User: The target is a copper-binding protein from Rhodobacterales.

Target sequence: MATTESGLILRDGFARAATPAAKAGAAFVVIENPTDMPDRLLAASTDAAKRVELHTHSMTDSGVMRMLHLPEGFEIPAGGQLVLERGGHHVMMMGLTRGLADGDAVEVTFTFERAGPVTVTLPVDLQRGAHGG

Starting binder: DNEIVFPPGSGSLMAELFEAMDLALAVIEEEGIDTKIFFEFVRAALNGKVKKAKKLEKKIRKLLDKDDRELLEVFLKILREYRKEQ

All structures and outcomes here are computed predictions, not measurements.

If the binder acquires A26->W, which way does binding move?

Model: Sharply downward, the prediction says. In helix 1, A26 rests against target M94. Tryptophan also reaches target A24, but binder L23, E30 and F39 lose contacts, suggesting that the large ring pushes its neighbours out of place. The starting design remains the baseline.

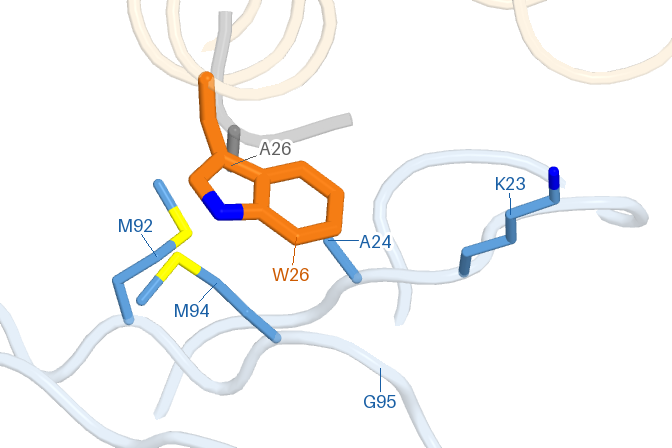
A26->W near target A24, M92 and M94, with the old side chain gray, the new one orange and the target blue. Dashes in these pictures mark polar contacts in a single prediction; the text counts only contacts that most of the models share.

User: Should I prioritize E19->S?

Model: No, predicted binding falls. E19, in helix 1, forms salt bridges with target R16 and R86. Short, uncharged serine only grazes target H57 and R86, so losing the charge pairing is the likely cost. E19 stays.

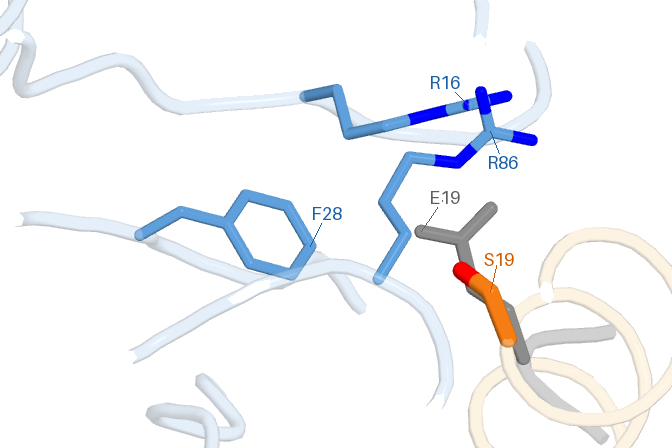
E19->S with target R16, F28 and R86.

User: Characterise the outcome of L23->M.

Model: Improved binding is predicted. This helix 1 leucine lies against target A24, G25 and M92. Methionine keeps the latter two and trades A24 for target A26, while binder F39 loses target M67. A flexible, unbranched chain may fit this strand surface better. The change enters the baseline.

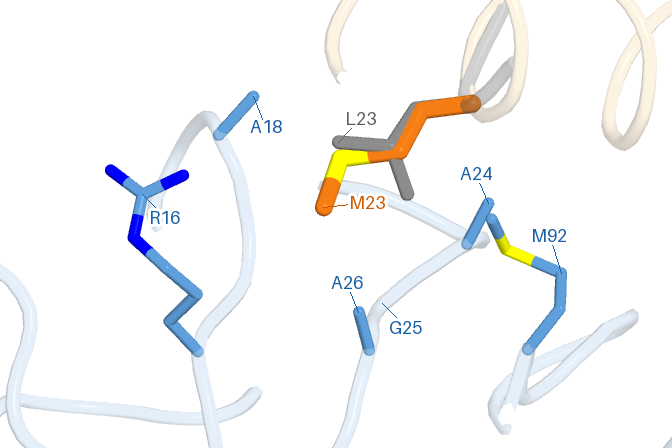
L23->M with target A24, G25, A26 and M92.

User: Does E30->L hold the target more firmly than the baseline does?

Model: No, about as firmly, by prediction. E30, in helix 1, pairs with target R51 and leans on M94. Leucine only brushes these and target G95, so that salt bridge appears dispensable. The baseline keeps E30.

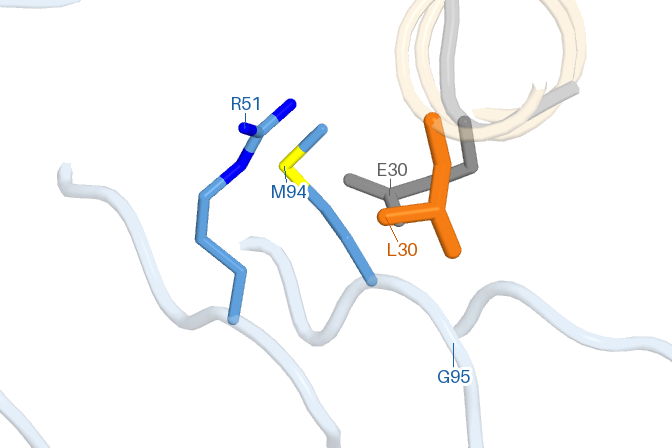
E30->L with target R51, M94 and G95.

User: Does D68->L make a better or a worse binder?

Model: A much worse one, as modelled. D68, in helix 4, forms a salt bridge with K23 on a target loop. Leucine still touches that lysine but cannot pair with its charge. Binder D65 also loses its bridge to it, and binder D67 leaves target A21. Despite gains elsewhere, the aspartate seems needed to anchor this loop, and it stays.

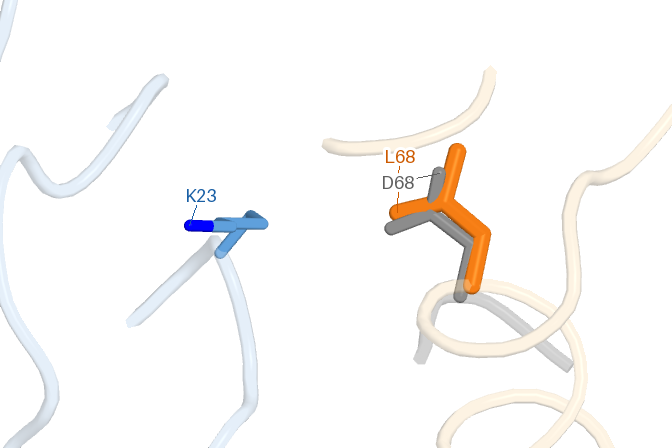
D68->L with target K23.

User: Weaker or stronger with F6->M?

Model: Stronger, in the prediction. F6, in the binder's opening loop, sits against target M65 and makes a backbone hydrogen bond with target G63. Methionine keeps both and adds target M59. Binder I4, M14 and D22 also gain packing, though E19 loses some against target R16. A pliable side chain plausibly nestles better among these methionines. The baseline takes M6.

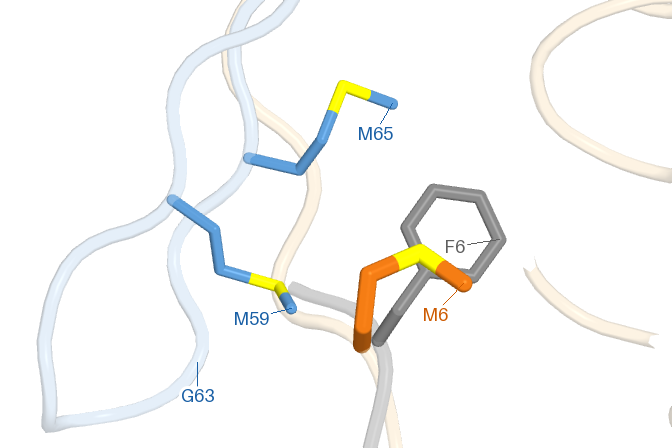
F6->M with target M59, G63 and M65.

User: Which way would L71->A move binding?

Model: Probably nowhere; the prediction is flat. In the baseline, this helix 4 leucine touches target A22, whereas alanine barely reaches target A18 and A22. Binder M23 and V27 gain contacts while D65, D67 and D68 lose some, perhaps balancing out. L71 is kept.

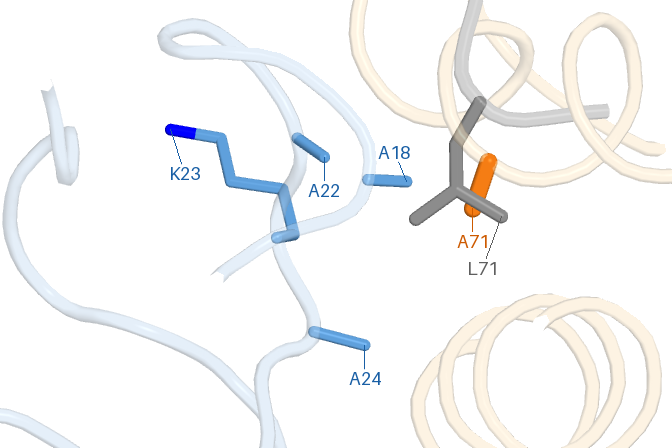
L71->A with target A18, A22, K23 and A24.

User: Is A15->D with E16->K and D68->S worth prioritizing?

Model: No, binding is expected to fall. In helix 1, D15 settles against target G87, which alanine only skimmed, and K16 grazes target R86, where glutamate had no lasting contact. S68 gives up target K23 altogether. That loss echoes D68->L, but the three effects cannot be separated. The baseline stands.

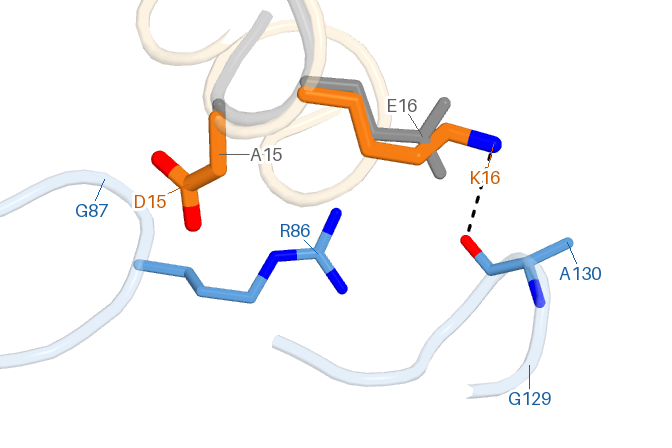
A15->D and E16->K with target R86 and G87.

User: What is the outcome of A26->F, D67->Q and L71->Y together?

Model: Severely impaired predicted binding. F26 keeps target M94 but trades M92 for A24. In helix 4, Q67 touches target A21 as aspartate did. Y71 leaves target A22, spreads along the surrounding loop and hydrogen bonds to the backbone of A21, K23 and A24. More contacts evidently need not help. Bulk at binder position 26 is a suspect, given the tryptophan result, but is not isolated here. None is kept.

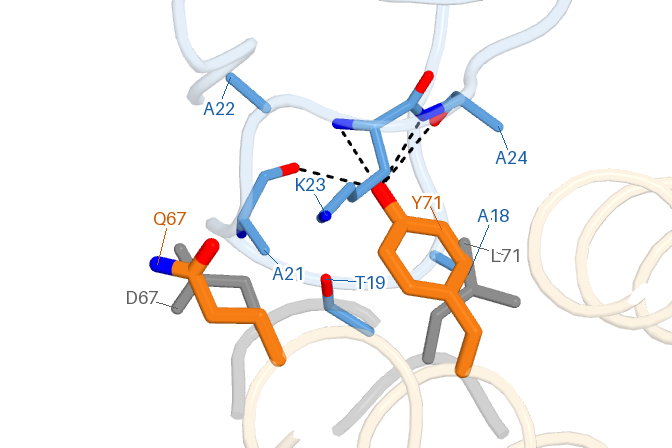
L71->Y and D67->Q with target A18, T19, A21, A22, K23 and A24.

User: Is the target held more firmly with A20->L, E30->L and L71->A?

Model: Yes, more firmly, as computed. In helix 1, A20 has no stable contact, while leucine reaches target A18. L30 gives up the bridge to target R51 but keeps M94 and G95, A71 retains target A22, and binder F18 gains target M67. E30->L and L71->A were each neutral alone, which points toward the new hydrophobic contact from L20, though the combination may matter. All three join the baseline.

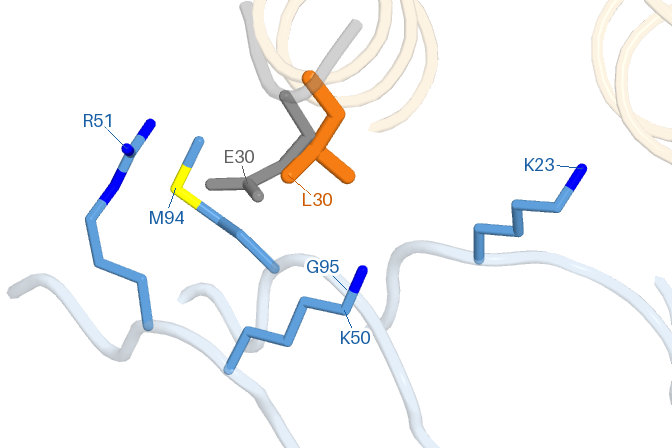
E30->L with target R51, M94 and G95.

User: Better or worse with I4->S, A15->G and M23->R?

Model: Far worse, by prediction, and the complex is too uncertain to read new contacts from. In the baseline, I4 packs against and backbone bonds to target M65, A15 skims target R86 and G87, and M23 touches target R16, A17, G25, A26 and M92. Serine removes hydrophobic surface, glycine can loosen a helix, and arginine brings positive charge near target R16. Any could contribute, and none is adopted.

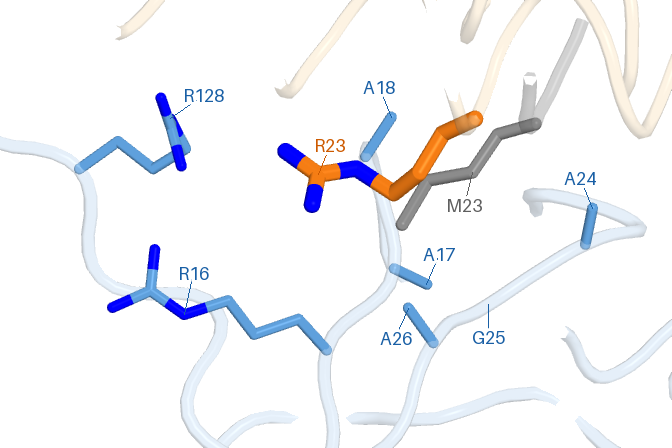
M23->R with target R16, A17, G25 and A26.

User: Weaker or stronger with I4->V, E70->A and I78->K?

Model: Neither, the prediction suggests. V4 preserves the backbone bond and packing with target M65. In helix 4, position 70 only grazes target T19 either way, and position 78 makes no lasting contact. Binder L25 gains target M67 without evident benefit. The baseline stays.

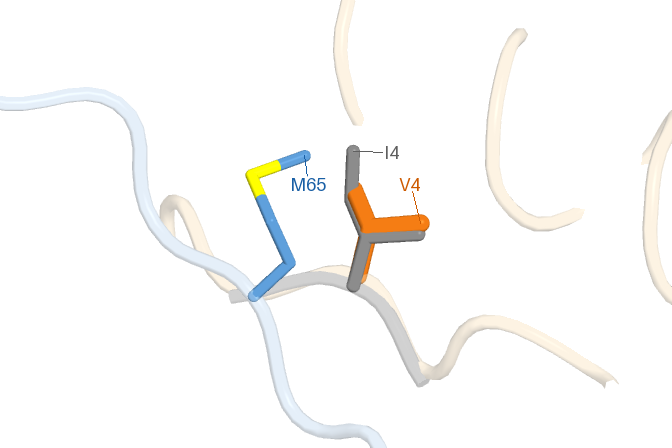
I4->V with target M65.

User: And where does binding go with I4->V alone?

Model: It is expected to stay level. Valine is a smaller branched hydrophobe that holds target M65 in the same two ways, so isoleucine's extra carbon seems unnecessary. The baseline retains I4.

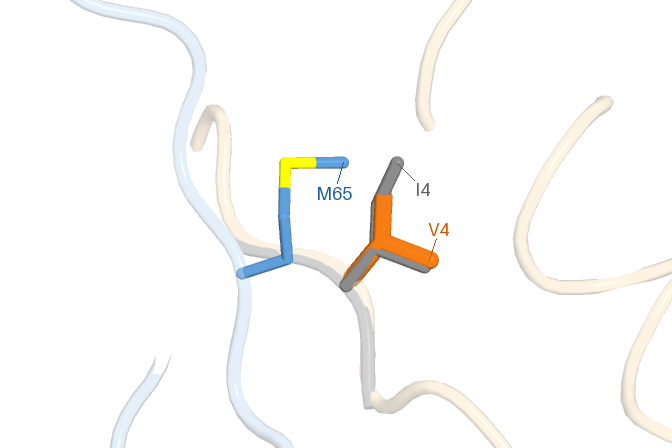
I4->V on its own, with target M65.

User: Should I prioritize I78->K by itself?

Model: There is no particular reason to; predicted binding is about the same. Neither residue engages the target steadily, which probably explains why the added charge is tolerated. I78 remains.

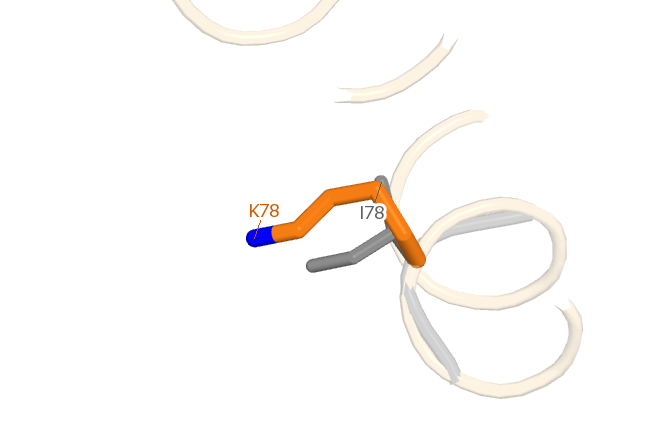
I78->K, with no target residue close enough to draw.

User: Characterise E19->K with E31->S and E70->V.

Model: Greatly impaired binding is predicted. K19 loses the salt bridges to target R16 and R86. S31, in helix 1, drops a faint contact with target K23, and V70 grazes target T19 as before. Binder F18 and M23 lose packing, though others gain some. Reversing the charge beside two arginines is the likeliest cause, consistent with E19->S, but this step does not isolate it. The baseline holds.

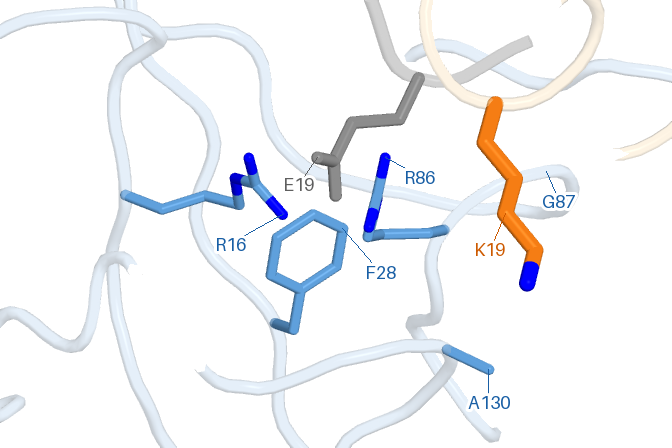
E19->K with target R16, R86 and G87.

User: Does K52->R give a firmer hold?

Model: No, the modelled hold is comparable. This helix 3 position makes no steady target contact with either residue, and its charge is conserved. K52 stays.

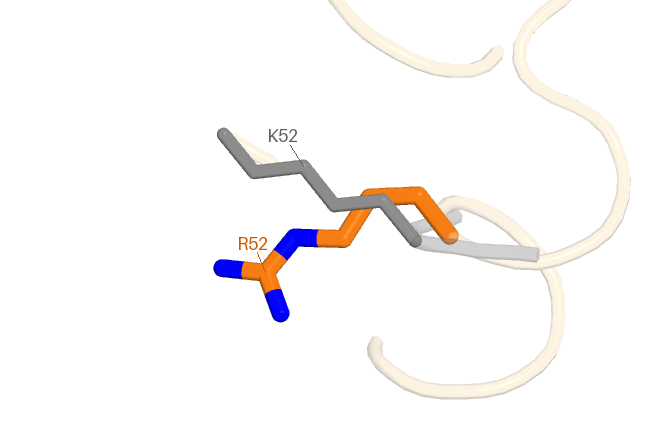
K52->R, with no target residue near enough to show.

User: Which design is best overall, and what does this target want?

Model: The best carries F6->M, A20->L, L23->M, E30->L and L71->A. It is predicted to bind far better than the start, with a confidently modelled interface.

Final binder: DNEIVMPPGSGSLMAELFELMDMALAVIELEGIDTKIFFEFVRAALNGKVKKAKKLEKKIRKLLDKDDREALEVFLKILREYRKEQ

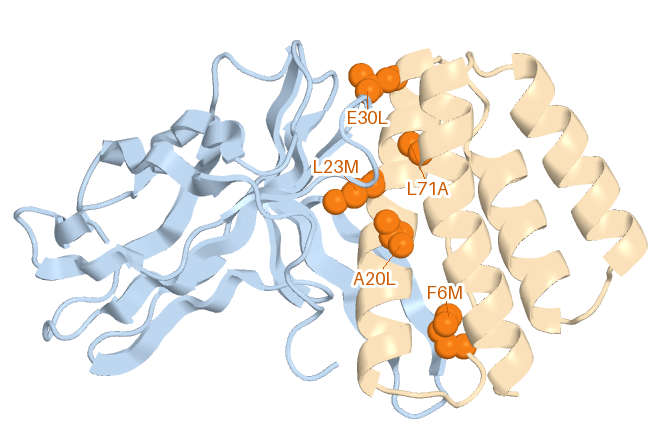
The whole final complex, target pale blue and binder pale orange, with changed side chains as orange spheres.

The predictions favor hydrophobic packing on the target's methionine-rich strands, with acidic residues facing its basic ones. Flexible methionine suits binder position 6, against target M59 and M65, and position 23, against target G25, A26 and M92. Binder position 4 accepts isoleucine or valine and, like position 6, bonds to the target backbone. Leucine at binder position 20, reaching target A18, is favored in combination with L30 and A71.

Binder E19 is best left facing target R16 and R86, and binder D68 facing target K23. Binder F18 and M21 also cover target methionines, and D22 hydrogen bonds to target H55 and H90, though no step varies these three. Binder positions 30, 52, 71 and 78 tolerate the single changes tried. The predictions argue against large rings at binder position 26, where alanine fits, and against removing the negative charge at 19 or 68.